# Shaping an antibody against Caldivirga Gar1

The surface this antibody covers begins at the target's largely nonpolar N-terminal loop, runs into a positively charged strand, and takes in a tyrosine-bearing loop, a further strand and an acidic helix. It belongs to Gar1, a component of the H/ACA RNA-protein complex, from Caldivirga.

The target sequence, possibly a single domain of the protein: MEVYVPLRRIGVILHVAKDGLMVARVNSSKADRLVGLVTMDYSMRRIGVIKDIIGPVNAPYALIKPIKGLNATDYVGKQAYVRDIDYDKVMRR

The starting antibody Fv: VH: QVQLVQSGAEVKKPGASVKVSCKASGYTFTDYPLNWMRQAPGQGLEWMGWIFPENGETKYADKFQGRVTFTLDTSISTAYMELSRLRSDDTAVYYCARNDEDSVFLILYWGQGTLVTVSS VL: DVVMTQSPLSLPVTLGQPASISCRSSQSERLKIFALYLHWYLQKPGQSPQLLIYKVSNRFSGVPDRFSGSGSGTDFTLKISRVEAEDVGVYYCMQYVNWSYTFGQGTKLEIK

Computed backbone of the complex, before any changes:
């Protein structure tokens, strides 16, 4: 039996940078803790991994490395998610 | 502001169908699923299923599988619930509801409800 | 499928006194991750349900701190430390399990 793990939204994908990373606006005061988390779309398909958090503390951005074969520009304007339990684990620390 | 506005009350005879509408505003309609619930008089809430407007995927609760259909008109940001072969015990208030923006497992925004009365 | 069982179903309370509502899930050990996704709603007379507590113990924005949630595994509790007149209505627990939602039967809180 397949278990559907609940998702947590981290923010909207704004654009794709020249190096191919997706840039997402994130809304968290502890956004740096998200580095290393796997990102998904709403259908639970993996889309990438958060590699870095940049920008000021009150306006952070996540740099997301797309998975191999993903057309990253198709995701501009879409929401990025992580597993809710992964979010809780990193935010609790 | 997220709003869900439902169609007005309906009176139906047994064996008929009813189609309840839920018009969404204040957000991008295709970004979030919509749930349908009902509540019979003097009884508790029942989840009927959801539809995801991005791709039209549905899940129906086992109790309603085969009698309920969720549809969409994305051009007017509206979802529909149609229940067929109505019985008197289908008399209930029907609700649409949307999930939270961040905690996508969490039902948060509710329509005002639509009373459907099934009587002979 | 998961069944949520609430107790009591009718709860008359003296104004200013505490109230406690329990909710038990029939979920199996295999589905234990979903114990985290237990929520509480209040439906005031003539209104749509409103969220009170999410993920066992988190108060939703604007919910007074006299409401608290607790529990683990299959047993959960909603407490109101001092009941006020505006607290009248039907309280539901609800659990998210594997794309589906299940409500408890409801607990009708009344001032006696």
């Amino acid at each position: 039996m397949e278990v559907y793990v609940p998702l947590r939204r981290i923010g909207v994908i704004l654009h794709v940078a020249k190096d191919g990373l997706m840039v997402a606006r994130v809304n968290s005061s502890k956004a740096d803790r998200l580095v290393g988390l796997v990102t998904m779309d709403y259908s639970m398909r993996r889309i990438g991994v958060i590699k870095d958090i940049i920008g000021p503390v009150n306006a952070p951005y996540a740099l997301i490395k797309p998975i191999k074969g993903l057309n990253a520009t198709d995701y501009v304007g879409k929401q990025a998610y992580v597993r809710d339990i992964d979010y809780d684990k990193v935010m609790r620390r | 502001q997220v709003q869900l506005v439902q169609s007005g009350a309906e009176v139906k005879k047994p064996g008929a169908s009813v189609k309840v509408s839920c018009k969404a505003s204040g957000y991008t309609f295709t970004d979030y699923p919509l749930n349908w619930m009902r509540q019979a008089p003097g009884q508790g809430l029942e989840w009927m299923g959801w539809i995801f407007p991005e791709n039209g995927e549905t899940k129906y609760a086992d109790k309603f599988q085969g009698r309920v259909t969720f549809t969409l008109d994305t051009s007017i940001s509206t979802a529909y619930m149609e229940l067929s072969r109505l019985r008197s015990d289908d008399t209930a208030v029907y609700y649409c509801a949307r999930n939270d923006e961040d905690s996508v497992f969490l039902i948060l925004y509710w329509g005002q409800g639509t009373l459907v009365t099934v009587s002979s | 499928d998961v069944v949520m069982t609430q107790s009591p179903l009718s709860l008359p309370v003296t104004l200013g006194q505490p109230a406690s509502i329990s909710c038990r899930s029939s979920q199996s050990e295999r589905l234990k991750i979903f114990a985290l996704y237990l929520h509480w709603y209040l439906q005031k007379p003539g209104q749509s349900p409103q969220l009170l507590i999410y993920k066992v113990s988190n108060r939703f924005s604007g919910v007074p701190d006299r409401f608290s949630g607790s529990g683990s595994g299959t047993d959960f509790t909603l407490k109101i430390s001092r009941v006020e007149a505006e607290d009248v209505g039907v309280y539901y627990c609800m659990q998210y399990v594997n794309w589906s939602y299940t409500f408890g039967q409801g607990t009708k809180l009344e001032i006696k």

Numbering is sequential along each chain and follows no antibody scheme. All structures and binding changes here are computed predictions, with nothing measured at the bench. Each variant is built on the best design so far, called the working design, and compared with it.

## Heavy-chain F52N

Heavy-chain F52, in CDR-H2, rests against target Y42. Is F52N a predicted improvement over the starting design?

No, it's on par. Asparagine only grazes Y42, which suggests that the contact between the two rings contributes little. Phenylalanine stays.

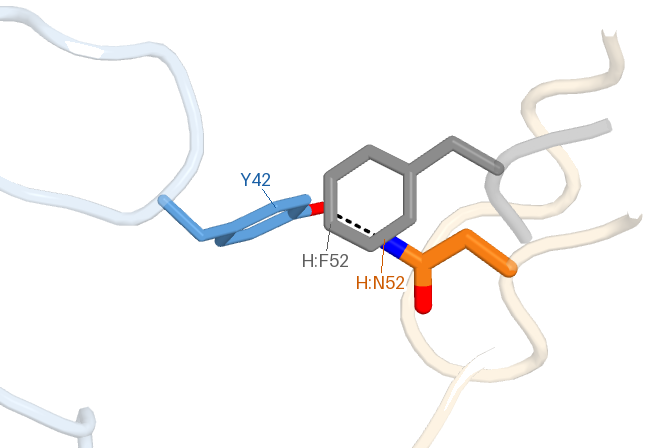
Heavy-chain F52N beside target Y42, with the old side chain gray, the new one orange and the target blue. Only one of the repeated predictions is pictured each time, with dashes for its possible hydrogen bonds; the text counts only contacts that most of the models share.

## Light-chain L31Y

Light-chain L31, in CDR-L1, touches target M1. Is L31Y an upgrade for predicted binding?

No, it's a sideways move, and leucine remains. Tyrosine lies against target V3 instead, apparently trading one nonpolar contact for another of similar worth.

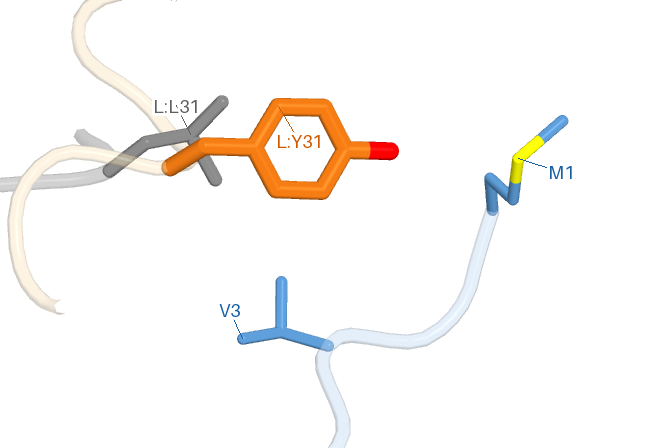
Light-chain L31Y with target M1 and V3.

## Heavy-chain V104P

Heavy-chain V104, in CDR-H3, nestles among target L7, Y42 and Y81 and shares a backbone hydrogen bond with L7. If V104P were built, would we expect it to beat the working design?

Most likely, yes, and it is carried forward. Proline keeps those neighbors but, lacking an amide hydrogen, gives up the bond. Its ring restricts the backbone and may hold the loop in a shape that suits the target.

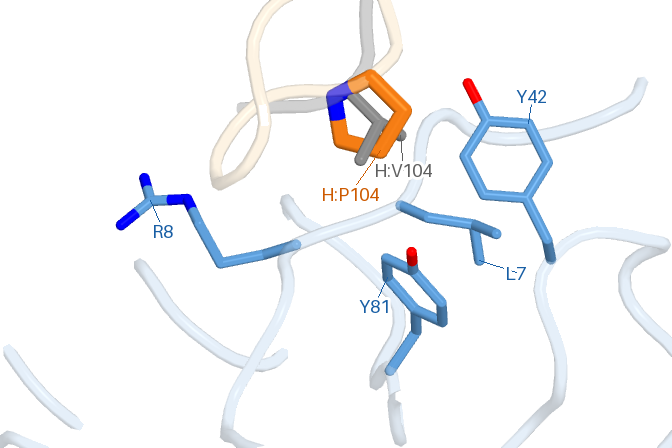
Heavy-chain V104P among target L7, R8, Y42 and Y81.

## Light-chain I33R and Y37L

In CDR-L1, light-chain I33 touches target V3, while light-chain Y37 lies against target P6 and D84 and hydrogen-bonds to the latter. Do I33R and Y37L together compromise predicted binding?

Yes, severely, and both are dropped. The complex can no longer be modelled reliably, so the new contacts are unknown. Leucine cannot make tyrosine's hydrogen bond, and arginine may fit poorly beside valine; either could be responsible.

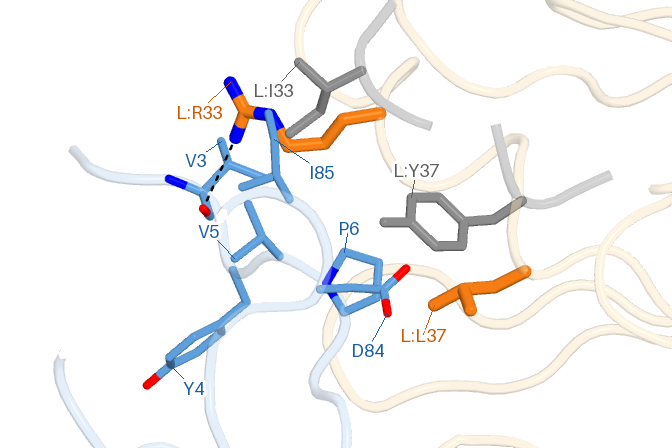
Light-chain I33R and Y37L with target V3, P6, D84 and I85.

## Heavy-chain S103R

Heavy-chain S103, in CDR-H3, only brushes target L7 and R8. Is S103R an improvement in modelled binding?

Yes, and it joins the working design. Arginine lies along target R8 despite their shared positive charge, and other heavy-chain residues gain contacts with target Y42 and S43. Arginines can stack against each other, so the added contact may outweigh the repulsion.

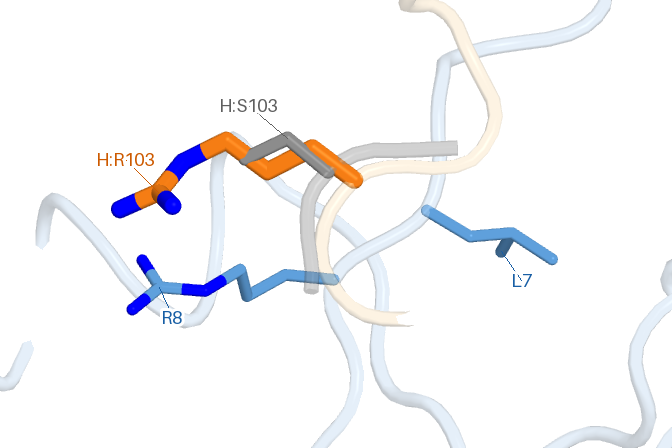
Heavy-chain S103R beside target L7 and R8.

## Heavy-chain F52N alongside R103 and P104

With CDR-H3 changed, heavy-chain F52 still leans on target Y42. Is F52N a predicted upgrade in this setting?

No, it comes out level and is set aside. Asparagine hardly reaches Y42, and heavy-chain hydrogen bonds to target Y42 and S43 disappear, suggesting that these are dispensable too.

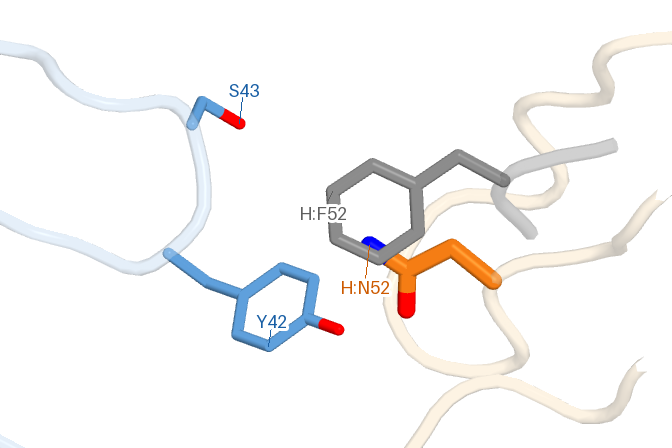
Heavy-chain F52N near target Y42 and S43.

## Heavy-chain Y32I

Heavy-chain Y32, in CDR-H1, also meets target Y42 in the working design. Would a Y32I variant be expected to bind better?

Probably not; they'd be even, so tyrosine stays. Isoleucine makes no lasting target contact. Gains elsewhere, including a salt bridge from heavy-chain E54 to target K78, may compensate, or the lost contact may simply be minor.

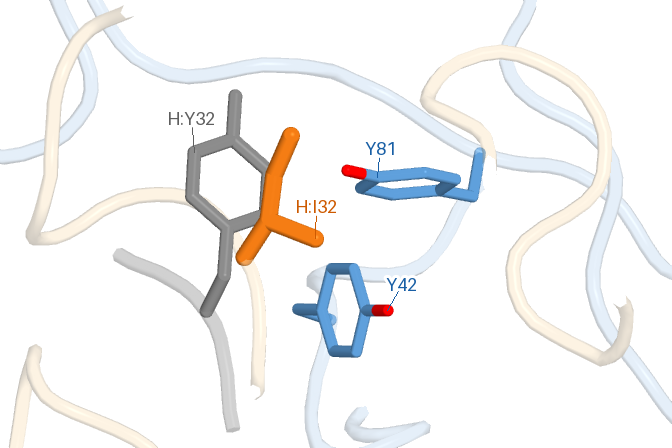
Heavy-chain Y32I with target Y42 and Y81.

## Heavy-chain R103Q

Heavy-chain R103 holds its positive charge against target R8. Does the neutralizing substitution R103Q compromise predicted binding?

Yes, it does, and arginine is retained. Glutamine still lies against R8 and removes the repulsion, so merely touching R8 seems insufficient. Arginine's longer reach or flat guanidinium group may matter, though the contacts don't settle why.

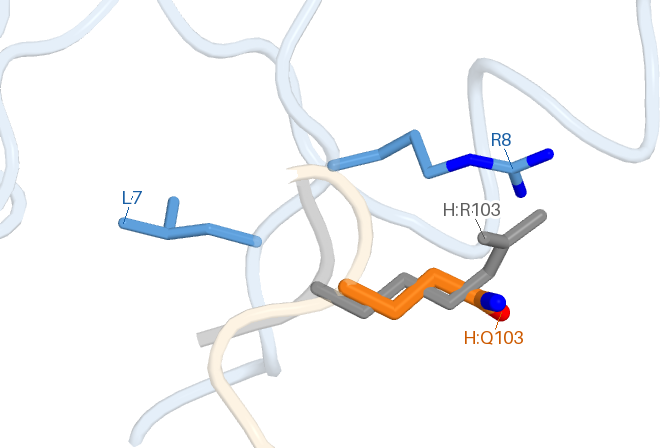
Heavy-chain R103Q beside target L7 and R8.

## Heavy-chain P104V

Heavy-chain P104 sits among target L7, Y42 and Y81. With arginine now next door, is the reversion P104V a predicted improvement?

No, it's a step backward, and proline stays. Valine touches the same residues and restores the backbone hydrogen bond with L7. That it still falls short supports the idea that loop shape matters more here than this bond.

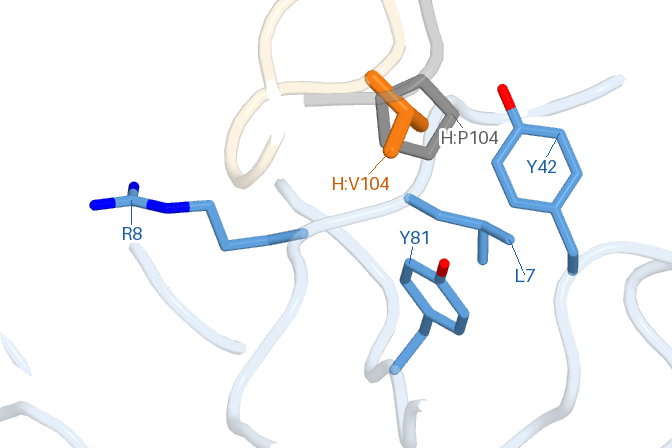
Heavy-chain P104V among target L7, R8, Y42 and Y81.

## Heavy-chain F105W and light-chain W99L

Heavy-chain F105, in CDR-H3, rests on target P6, and light-chain W99, in CDR-L3, touches target Y4 and M44. Is F105W with W99L an upgrade for computed binding?

Yes, and both enter the working design. The new tryptophan keeps P6, reaches target D84 and hydrogen-bonds to the backbone of target L7, while leucine keeps only Y4. The heavy-chain E54 salt bridge to target K78 also forms. The new hydrogen bond, impossible for a phenylalanine side chain, is a plausible cause, but neither substitution can be credited alone.

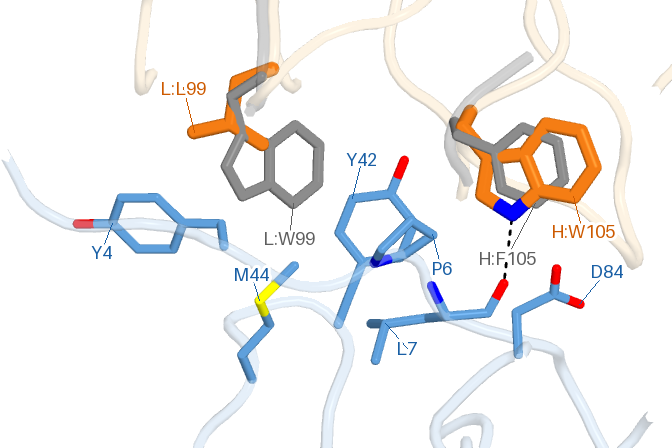
Heavy-chain F105W and light-chain W99L with target Y4, P6, L7, M44 and D84.

## Heavy-chain R103S and P104V

Heavy-chain R103 lies along target R8, and heavy-chain P104 meets target L7, Y42 and Y81. Would restoring the starting residues, through R103S and P104V, be expected to beat the working design?

Probably not; it would fall far short, so neither is restored. Serine scarcely reaches R8, valine loses Y42, and heavy-chain E101 exchanges its salt bridge with target R9 for a backbone hydrogen bond. The loss fits the separate gains seen earlier for arginine and proline.

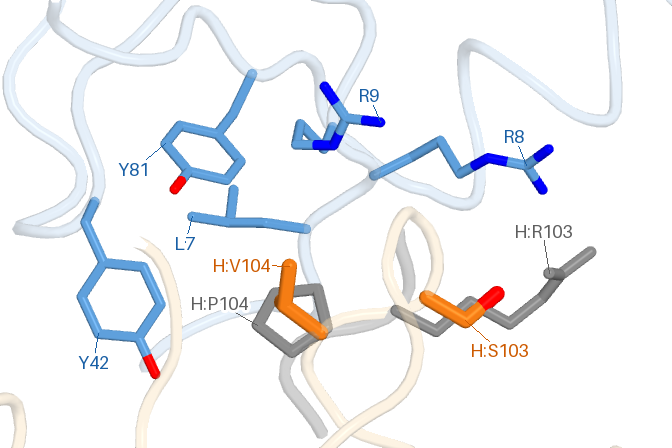
Heavy-chain R103S and P104V with target L7, R8, R9, Y42 and Y81.

## Heavy-chain P104Q

Heavy-chain P104 offers a compact, nonpolar ring to target L7, Y42 and Y81. Does P104Q compromise modelled binding?

Yes, and proline keeps its place. Glutamine hydrogen-bonds to the L7 backbone through both its backbone and its side chain, and touches L7 and Y42, but loses Y81. As with valine, extra hydrogen bonding apparently cannot replace proline's rigidity and fit.

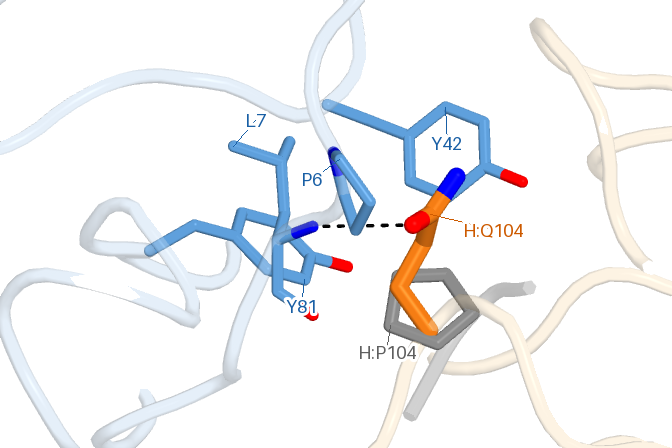
Heavy-chain P104Q among target P6, L7, Y42 and Y81.

## Heavy-chain W105N

Heavy-chain W105 touches target P6 and D84 and hydrogen-bonds to the backbone of target L7. Is W105N a predicted improvement?

No, it's on par, and tryptophan remains. The much smaller asparagine loses D84 but preserves both the P6 contact and the bond to L7, while hydrogen bonds to target Y4 and Y42 appear elsewhere. A well-placed donor may count for more here than bulk.

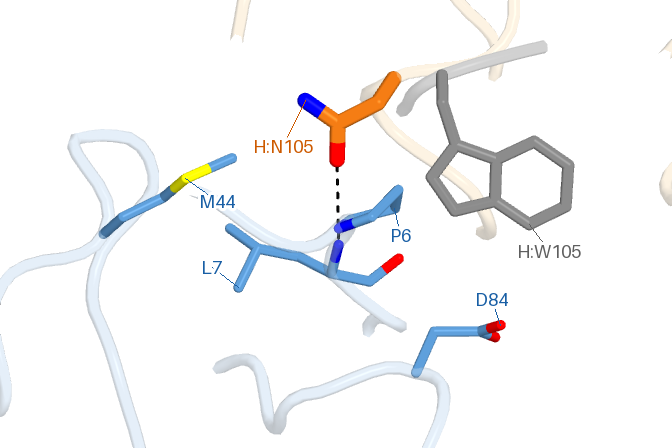
Heavy-chain W105N with target P6, L7, M44 and D84.

## Heavy-chain F52L and light-chain F34L

Heavy-chain F52 contacts target Y42, and light-chain F34, in CDR-L1, spans target V3 and P6. Is F52L with F34L an upgrade for predicted binding?

No, it's a downgrade, and neither is kept. The heavy-chain leucine still meets Y42, but the light-chain leucine holds only P6, and light-chain N98 also loses V3. Since heavy-chain position 52 tolerates asparagine, suspicion falls on F34L, although this variant doesn't isolate it.

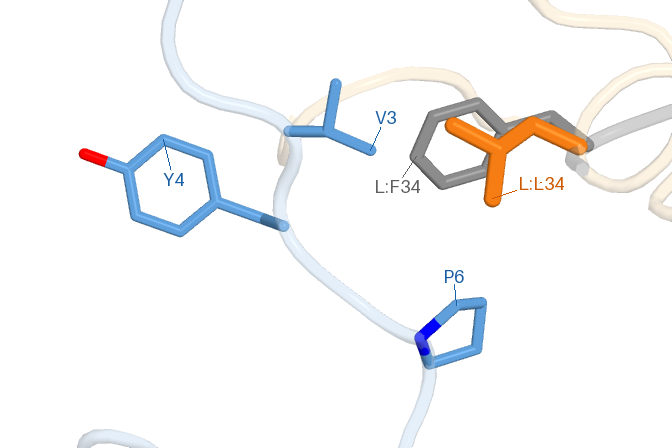
Light-chain F34L beside target V3, Y4 and P6.

## Heavy-chain N99L and light-chain R30E

Heavy-chain N99, in CDR-H3, just skims target Y42, as light-chain R30, in CDR-L1, does target M1. Would a variant with N99L and R30E be expected to outperform the working design?

Probably not; they'd be even, and the pair is left behind. Leucine remains at the fringe of Y42, and glutamate finds no stable target partner. Both positions seem too peripheral for these changes in chemistry to register.

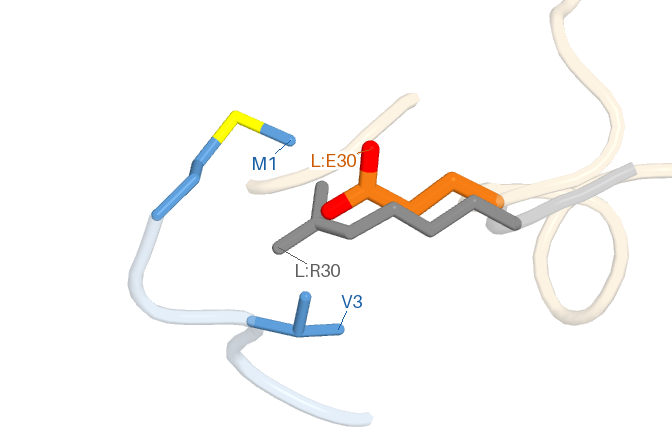
Light-chain R30E near target M1 and V3.

## Light-chain Y37G

Light-chain Y37 lies against target P6 and D84, with a hydrogen bond to D84. Does Y37G compromise predicted binding?

Yes, badly, so tyrosine stays. Glycine makes no lasting contact, and others slip too: heavy-chain W105 loses target D84, light-chain L31 loses target M1, and light-chain F34 loses target P6. Tyrosine seems to brace this whole region, which may also explain the earlier loss with light-chain I33R and Y37L.

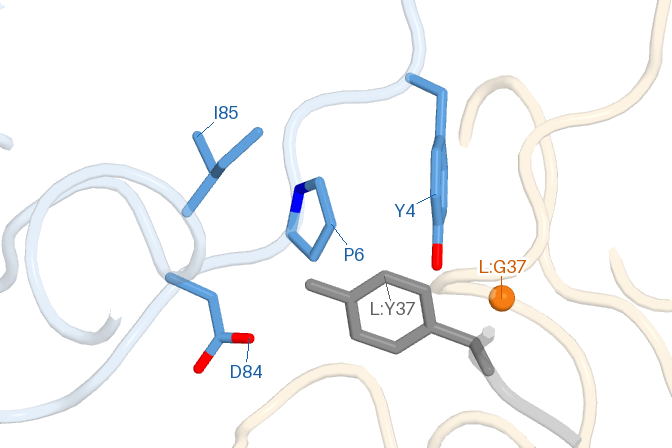
Light-chain Y37G with target Y4, P6, D84 and I85.

## Heavy-chain F52N alongside W105

Heavy-chain F52 still rests on target Y42 with heavy-chain W105 and light-chain L99 in place. Is F52N a predicted improvement here?

No, it's on par again, and the working design is unchanged. Asparagine makes only glancing contact with Y42, reinforcing the inference that this position needs no aromatic ring.

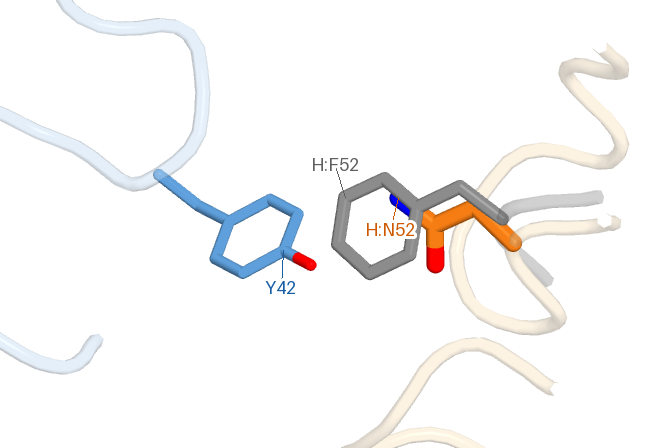
Heavy-chain F52N beside target Y42.

## What this surface asks of a binder

The best design overall carries heavy-chain S103R, V104P and F105W with light-chain W99L. It is predicted to bind far better than the start, and its interface is modelled with confidence.

Its sequence: VH: QVQLVQSGAEVKKPGASVKVSCKASGYTFTDYPLNWMRQAPGQGLEWMGWIFPENGETKYADKFQGRVTFTLDTSISTAYMELSRLRSDDTAVYYCARNDEDRPWLILYWGQGTLVTVSS VL: DVVMTQSPLSLPVTLGQPASISCRSSQSERLKIFALYLHWYLQKPGQSPQLLIYKVSNRFSGVPDRFSGSGSGTDFTLKISRVEAEDVGVYYCMQYVNLSYTFGQGTKLEIK

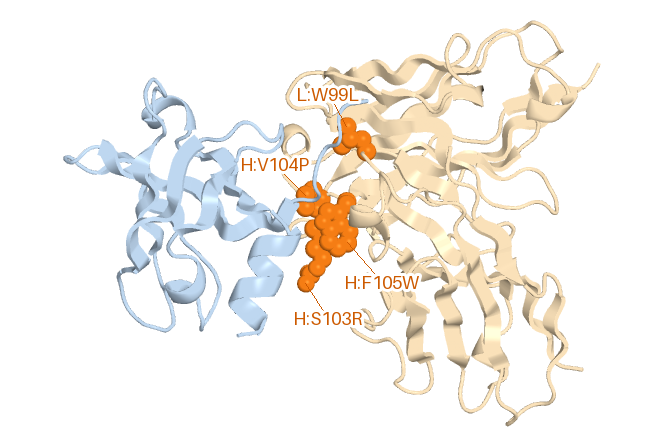
The whole final complex, with the target pale blue, the binder pale orange and the substituted side chains as orange spheres.

The predictions favor a CDR-H3 fitted closely to target P6 through R9. That means arginine at heavy-chain 103 against target R8, proline at heavy-chain 104 among target L7, Y42 and Y81, and tryptophan or asparagine at heavy-chain 105 to donate a hydrogen bond to the L7 backbone. Acidic heavy-chain E101 and D102 pair with target R9, and basic light-chain K55 with target D84 and D88, though no variant tests those positions.

On the light chain, the predictions favor keeping Y37 against target P6 and D84 and, less certainly, aromatic F34 across target V3 and P6. Heavy-chain 32, 52 and 99 and light-chain 30 and 31 appear more forgiving.

The changes they discourage are stripping away those light-chain rings, shortening heavy-chain R103 to relieve an apparent charge clash, and giving up heavy-chain P104 for extra hydrogen bonds.